# Antibody substitutions against a Streptomyces peptidase inhibitor

Target, a peptidase inhibitor from Streptomyces: MRRSLTTLAMLSATGLAAVGLAPSASAAPKAAPNCPTTYFCIYSGKDYTGWRCMWATPAIPDTIGCGFIRSGLNVASAANSTSNTKTIYTGKSYEGRIGSVKNGTAGNLAGNYQIRSFR

Starting antibody Fv, with heavy (H:) and light (L:) chains each numbered sequentially: VH: QVQLQQSGPRLVRPSQTLSLTCAISGDSVSNDEYSWSWIRQSPSRGLEWLGRTYYDSRWDNDYAVSVKSRITVNPDTSRNQFTLQLNSVTPEDTALYYCARLPDPLNGNLGAFDYWGQGTLVTVSS VL: QSALTQPASVSGSPGQSITISCTGTSSDIGYLDLVSWYQQHPDKAPKVLLYEVNKRPSGVSSRFSGSKSGNTASLTISGLQAEDQADYHCSSLARSSPGVFGGGTKLTVL

A model of the two together, with the target as the first chain:
Amino acid sequence: MRRSLTTLAMLSATGLAAVGLAPSASAAPKAAPNCPTTYFCIYSGKDYTGWRCMWATPAIPDTIGCGFIRSGLNVASAANSTSNTKTIYTGKSYEGRIGSVKNGTAGNLAGNYQIRSFR
Amino acid sequence: QVQLQQSGPRLVRPSQTLSLTCAISGDSVSNDEYSWSWIRQSPSRGLEWLGRTYYDSRWDNDYAVSVKSRITVNPDTSRNQFTLQLNSVTPEDTALYYCARLPDPLNGNLGAFDYWGQGTLVTVSS
Amino acid sequence: QSALTQPASVSGSPGQSITISCTGTSSDIGYLDLVSWYQQHPDKAPKVLLYEVNKRPSGVSSRFSGSKSGNTASLTISGLQAEDQADYHCSSLARSSPGVFGGGTKLTVL
């Protein structure tokens, strides 16, 4: 999270802050140079190349809004610059789990398919 | 090195619950790069995937439609194992049962069941 | 009855090549390029021979090769050897399952 925010909390604050020191309180690092922090990114090419779509929304039940998905292209790589692991699915509405992309990581996908939902 | 060691009874009466355990060494049942499955083998049906458990920031399961109403697969993180429970068994559930690991198909990982338990032949009979 | 169709048996002589077919549907073999092949010797668990249609894990001989066309995947074993005598299973990711399997093929090396 943003380092400065926390505190209002009435927190009278001291105890929480603790949070500010720990790396675990920070935003996830960029998983690829072209996948901004807080976004989950999918790419039509390997190694984070080709057409890109990205979302800051935690869960997307249908990726059809992504232009290259609508055009019928497969996803060749993904990058997760969010703070949470993303489960990826070949079907809409979280059907057909393929696997997950750990927060702060990126990689090439094996096989030929689209990611049609994730959460 | 990863090993999957199975245990559980080999004879079960019809209408009872079949229960098997798969203990994992060399990996963690909560490793989010893998999912943990039960697969059975019989002469009439060959290999048949039954269900799995996995941890993707939360525990979740997938079950084969054919057994969905009777199956539960549970992780046990404290013992680093996962279990199969199949309720209301009939003689058609007689089979050789395997546990197996499935890597997520990312970054050169196999998208195939790469480690298997030794198998447990379970007979369902009066 | 298995979801994927394989021949029940095939045979060949040492040194020959054989091919085992695995036919499914657009919902499994034809769905994704995530087809696997397993070798199973008697009283042993299956062992991965191929994944992603045609890729070999480390330690698997290049005599094993794979292909896919439409809804049919094929395993080819060249230069048959006595130790290739085993059961062979195909598997595919399907829309509803991480693994649908063929009924298995018994390979006899004459």

All structures here are modelled, and all effects on binding are predicted from those models rather than measured.

## Step 1

Q: H:Ser57, in CDR-H2, only grazes the target's Thr85. What does H:Ser57 to Asp do?

A: The variant is predicted to bind more tightly and becomes the template, the best design so far. Aspartate rests against Thr85 and hydrogen-bonds to its side chain and backbone, which may contribute to the gain.

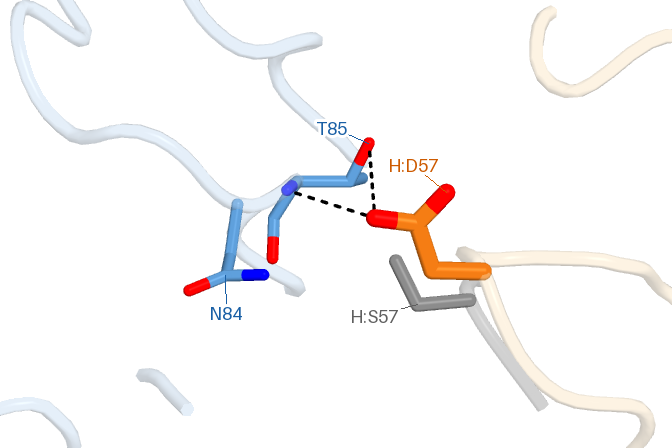
H:Ser57 to Asp beside target Asn84 and Thr85, with the old side chain gray, the new one orange and the target's residues blue. In every panel, a dashed line is a polar contact in that particular model; only those that persist from model to model count as bonds in the text.

## Step 2

Q: H:Ser35, in CDR-H1, scarcely reaches target Arg97. How does H:Ser35 to Thr fare?

A: It outperforms in silico and joins the template. Threonine makes just as little contact with Arg97, so the contacts do not explain the improvement.

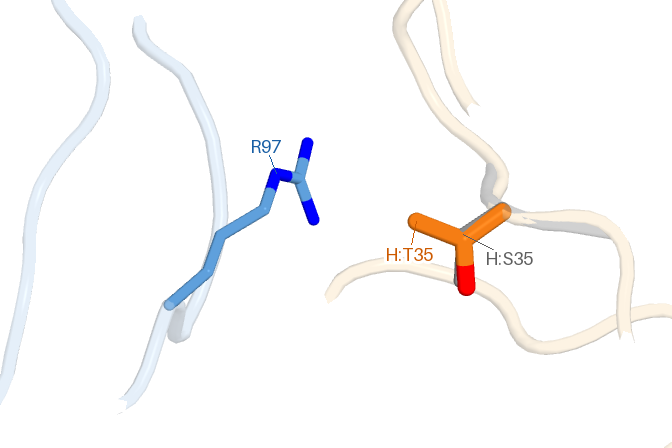
H:Ser35 to Thr near target Arg97.

## Step 3

Q: H:Asn107, in CDR-H3, lies against target Gly107 and hydrogen-bonds to the backbone of target Ala106 and Asn108. What follows from H:Asn107 to Ser?

A: The modelled interaction gets weaker, so asparagine stays. Only a backbone-to-backbone bond with Asn108 survives. Serine is probably too short to reach the strand as the amide does.

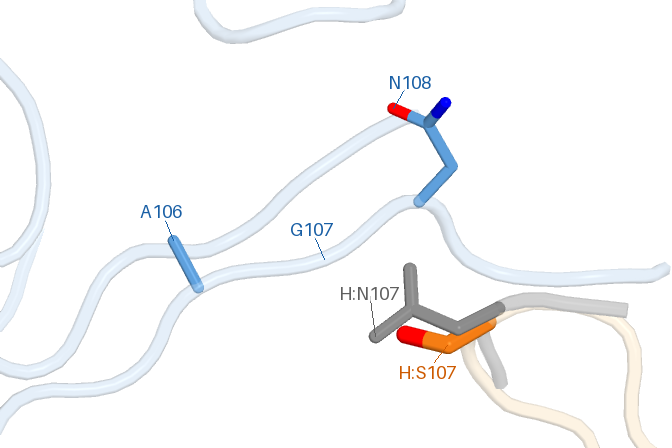
H:Asn107 to Ser beside target Ala106, Gly107 and Asn108.

## Step 4

Q: H:Asp57 touches and hydrogen-bonds to target Thr85. What about H:Asp57 to Gly?

A: Predicted binding is essentially unchanged, and the template keeps aspartate. Glycine makes no lasting target contact, so the Thr85 bonds seem dispensable. Aspartate and glycine may both suit the loop's turn better than serine does.

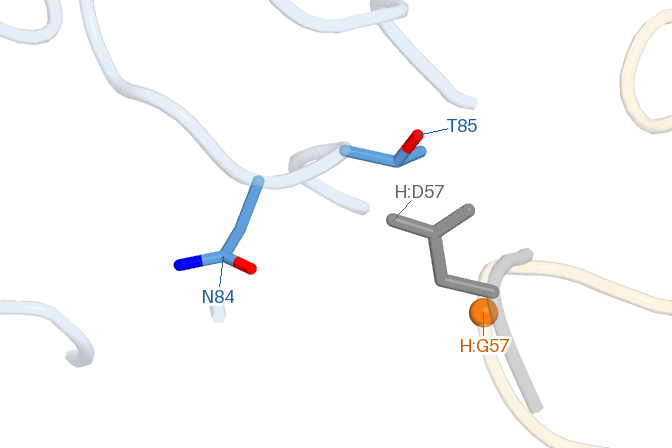
H:Asp57 to Gly near target Asn84 and Thr85.

## Step 5

Q: H:Asp56, in CDR-H2, forms a salt bridge with target Arg97, and both touches and hydrogen-bonds to target Thr87 and Ser100. What is the effect of H:Asp56 to His?

A: The predicted effect is strongly negative, and the template stands. The variant cannot be placed reliably on the target, so its contacts are unknown. Histidine is bulkier and lacks the negative charge, and either difference could matter.

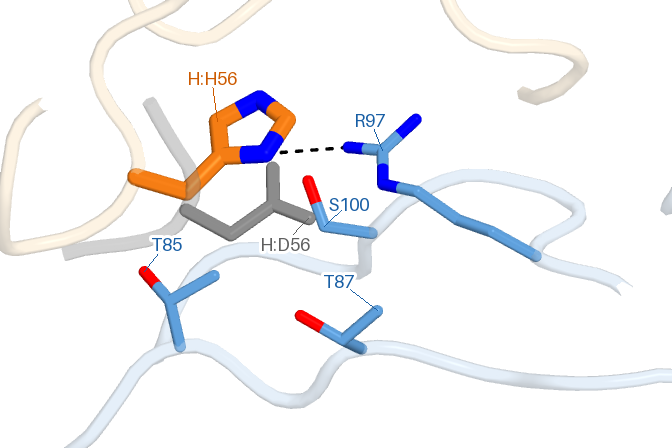
H:Asp56 to His with target Thr85, Thr87, Arg97 and Ser100.

## Step 6

Q: H:Asp104, in CDR-H3, also pairs with target Arg97, while lying against Gly99 and hydrogen-bonding to the Ser100 backbone. How does H:Asp104 to Ser compare?

A: It underperforms badly in silico and is set aside. The modelling settles on no dependable binding geometry. A short, neutral serine presumably cannot hold both the arginine and the neighboring strand.

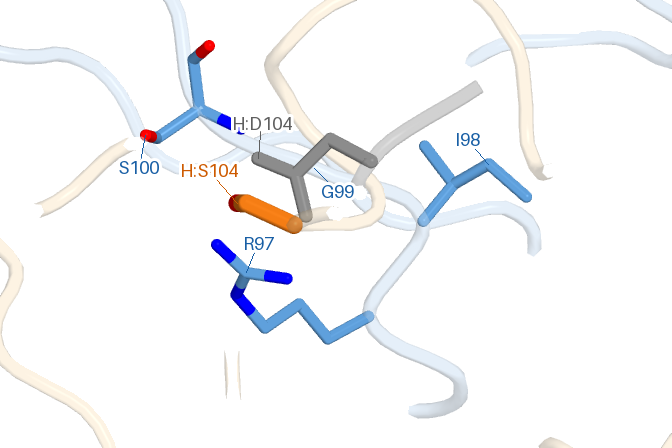
H:Asp104 to Ser, overlaid on the template's pose, with target Arg97, Ile98, Gly99 and Ser100.

## Step 7

Q: H:Asp56 sits among target Thr87, Arg97 and Ser100. What happens with H:Asp56 to Asn?

A: This substitution is expected to reduce affinity sharply and is not kept. Asparagine hydrogen-bonds to all three residues but forms no salt bridge. Elsewhere, H:Asp32 gains a hydrogen bond to target Thr85, while H:Asp60 loses its salt bridge to target Arg119 and H:Asn107 loses contact with target Ala106 and Gly107. Since asparagine is nearly aspartate's size, the missing charge is the likely cause.

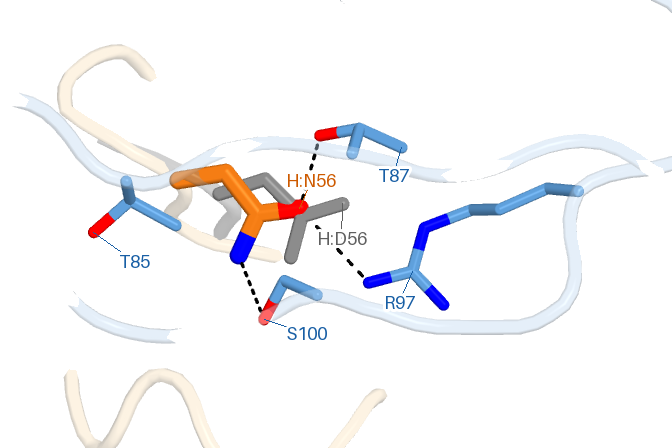
H:Asp56 to Asn among target Thr85, Thr87, Arg97 and Ser100.

## Step 8

Q: H:Leu106, in CDR-H3, leans on target Leu109. What does H:Leu106 to Ile bring?

A: The modelled interaction gets stronger, and isoleucine enters the template. It keeps the Leu109 contact and also meets target Gly99 and Gly107. Branching closer to the backbone probably helps it fill the space over these glycines, which have no side chains.

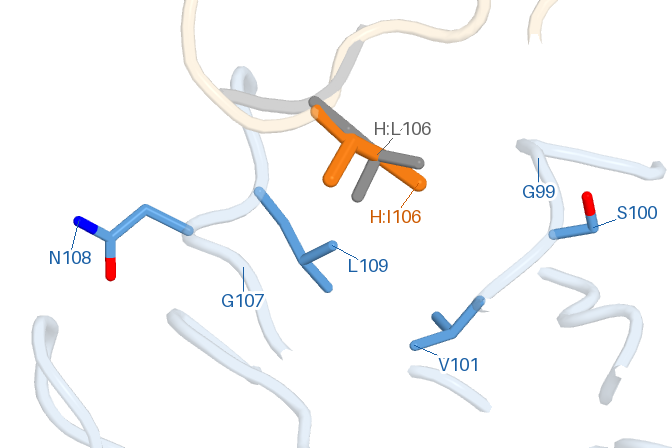
H:Leu106 to Ile near target Gly99, Gly107 and Leu109.

## Step 9

Q: H:Ile106 now covers target Gly99, Gly107 and Leu109. How does H:Ile106 to Asn do?

A: The variant is predicted to bind far more weakly, so isoleucine remains. Asparagine touches only Leu109, and H:Asp56, H:Asn107 and L:Leu34 each lose a contact. A polar amide seems poorly suited to this nonpolar patch.

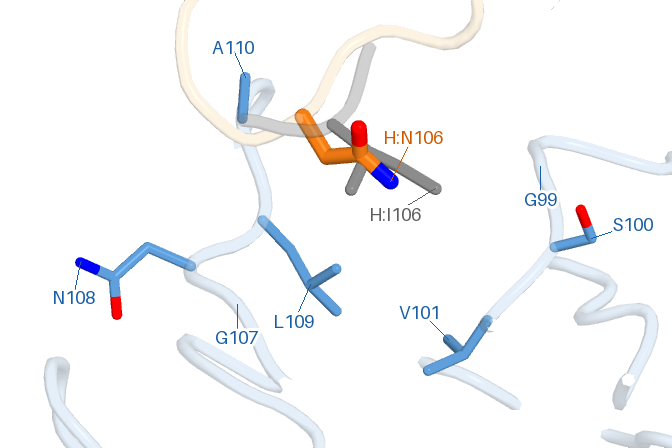
H:Ile106 to Asn beside target Gly99, Gly107, Leu109 and Ala110.

## Step 10

Q: L:Leu34, in CDR-L1, nestles against target Ala110 and Gly111. What comes of L:Leu34 to Tyr?

A: A large drop in affinity is expected, and the template keeps leucine. Tyrosine meets target Ile98 instead. L:Tyr31 gains a hydrogen bond to the backbone of target Thr90, but H:Asp56, H:Ile106 and H:Asn107 each lose a contact. The ring may be too large for leucine's place, disturbing the heavy chain's fit as well.

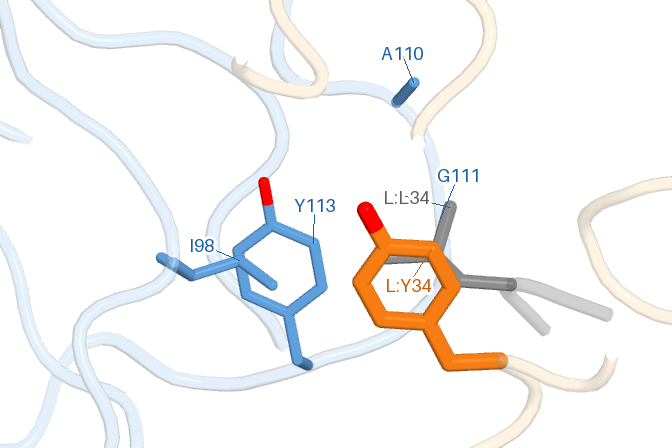
L:Leu34 to Tyr with target Ile98, Ala110, Gly111 and Tyr113.

## Step 11

Q: H:Asp56 links target Thr87, Arg97 and Ser100. Where does H:Asp56 to Glu lead?

A: The modelled interaction becomes much weaker, so aspartate is retained. Glutamate preserves the Arg97 salt bridge and the hydrogen bond to Thr87, but not the one to Ser100. Other losses include the salt bridge from H:Asp60 to target Arg119. Taken with histidine and asparagine, this suggests that the site needs both a negative charge and a short side chain.

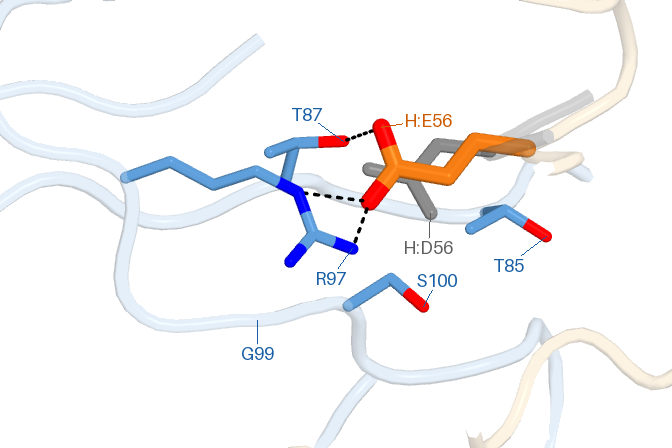
H:Asp56 to Glu beside target Thr87, Arg97 and Ser100.

## Step 12

Q: L:Leu32, in CDR-L1, touches target Tyr113. What results from L:Leu32 to Phe?

A: The predicted effect is positive, and the substitution is carried forward. Phenylalanine contacts target Thr90 as well as Tyr113, and its backbone hydrogen-bonds to that of target Asn112. H:Arg52 and L:Arg95 also gain contacts, although H:Ile106 leaves target Gly99 and L:Tyr31 loses its hydrogen bond to Thr90. The broader ring plausibly spans the two target loops better.

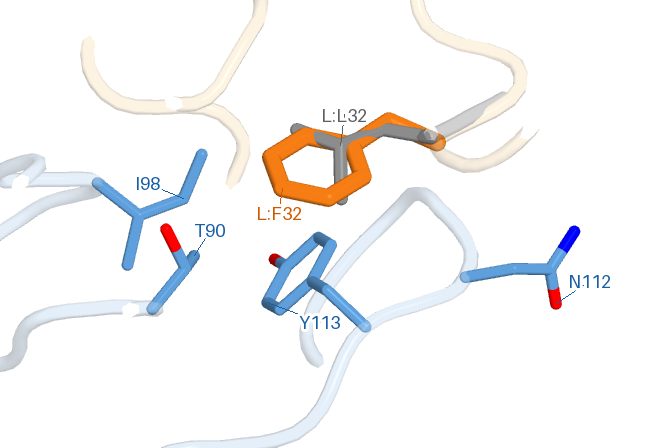
L:Leu32 to Phe near target Thr90, Ile98, Asn112 and Tyr113.

## Step 13

Q: L:Arg95, in CDR-L3, lies against target Gly91. What about L:Arg95 to Asp?

A: It underperforms in silico, leaving the template as it is. Aspartate only brushes target Thr90 and Gly96. Its shorter reach may be responsible, as may its negative charge near target Glu95.

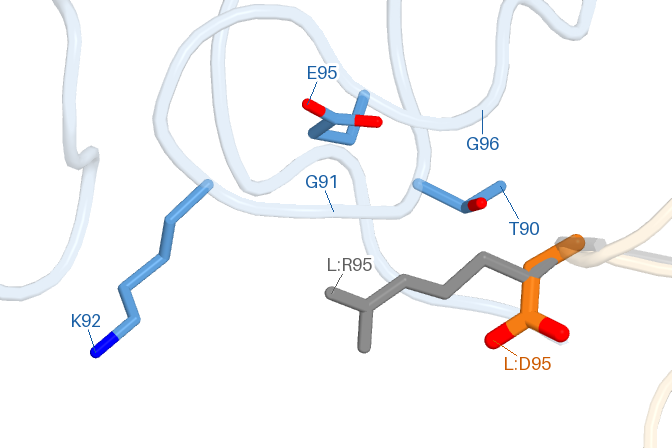
L:Arg95 to Asp with target Thr90, Gly91, Lys92, Glu95 and Gly96.

## Step 14

Q: H:Arg52, in CDR-H2, hydrogen-bonds to the backbone of target Arg97, with the two positive charges close together. How does H:Arg52 to Phe fare?

A: The variant is predicted to bind more weakly, so arginine stays. Phenylalanine finds no consistent target contact. L:Asp33 gains packing against target Asn112, but L:Phe32 loses its backbone bond there. The lost hydrogen bonds apparently outweigh any relief from charge repulsion.

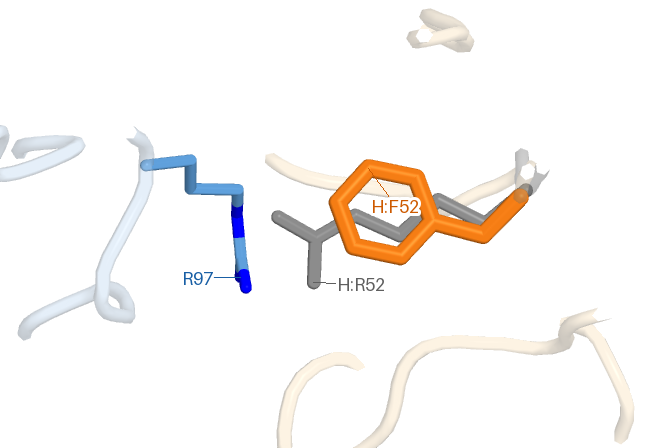
H:Arg52 to Phe beside target Arg97.

## The final design

The best design combines H:Ser35 to Thr, H:Ser57 to Asp, H:Leu106 to Ile and L:Leu32 to Phe. It is predicted to bind far more tightly than the starting antibody, and its interface is modelled with confidence.

Final sequence: VH: QVQLQQSGPRLVRPSQTLSLTCAISGDSVSNDEYTWSWIRQSPSRGLEWLGRTYYDDRWDNDYAVSVKSRITVNPDTSRNQFTLQLNSVTPEDTALYYCARLPDPINGNLGAFDYWGQGTLVTVSS VL: QSALTQPASVSGSPGQSITISCTGTSSDIGYFDLVSWYQQHPDKAPKVLLYEVNKRPSGVSSRFSGSKSGNTASLTISGLQAEDQADYHCSSLARSSPGVFGGGTKLTVL

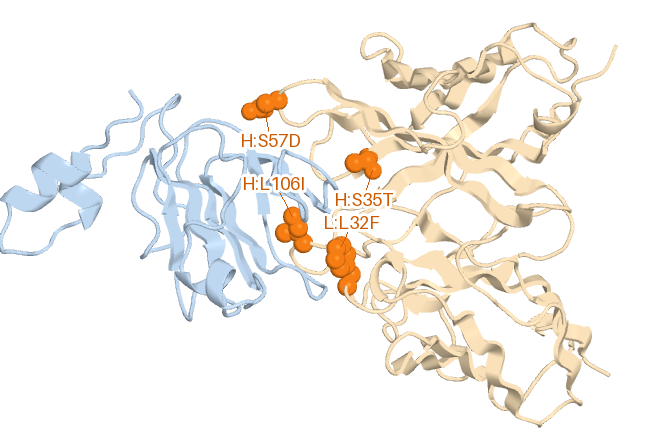
The final complex, with the target pale blue, the antibody pale orange and the side chains that differ from the start as orange spheres.

## What this target wants from a binder

The predictions favor two aspartates, H:Asp56 and H:Asp104, that pair with target Arg97 while hydrogen-bonding to the adjoining strands. At H:56, neither a neutral amide nor a longer acid can stand in.

From target Ala106 to Gly111, they favor a branched, nonpolar H:Ile106, an amide at H:Asn107 that reaches the target backbone, and a modestly sized L:Leu34. An aromatic L:Phe32 suits target Thr90 and Tyr113. The arginines at H:52 and L:95 outperform the one alternative tried at each. Threonine is preferred at H:35, and aspartate or glycine at H:57, for reasons the contacts leave open.

The predictions weigh most heavily against replacing H:Asp56 or H:Asp104, putting a polar amide at H:106, or placing a large ring at L:34. Shortening H:Asn107 carries a smaller but clear predicted cost.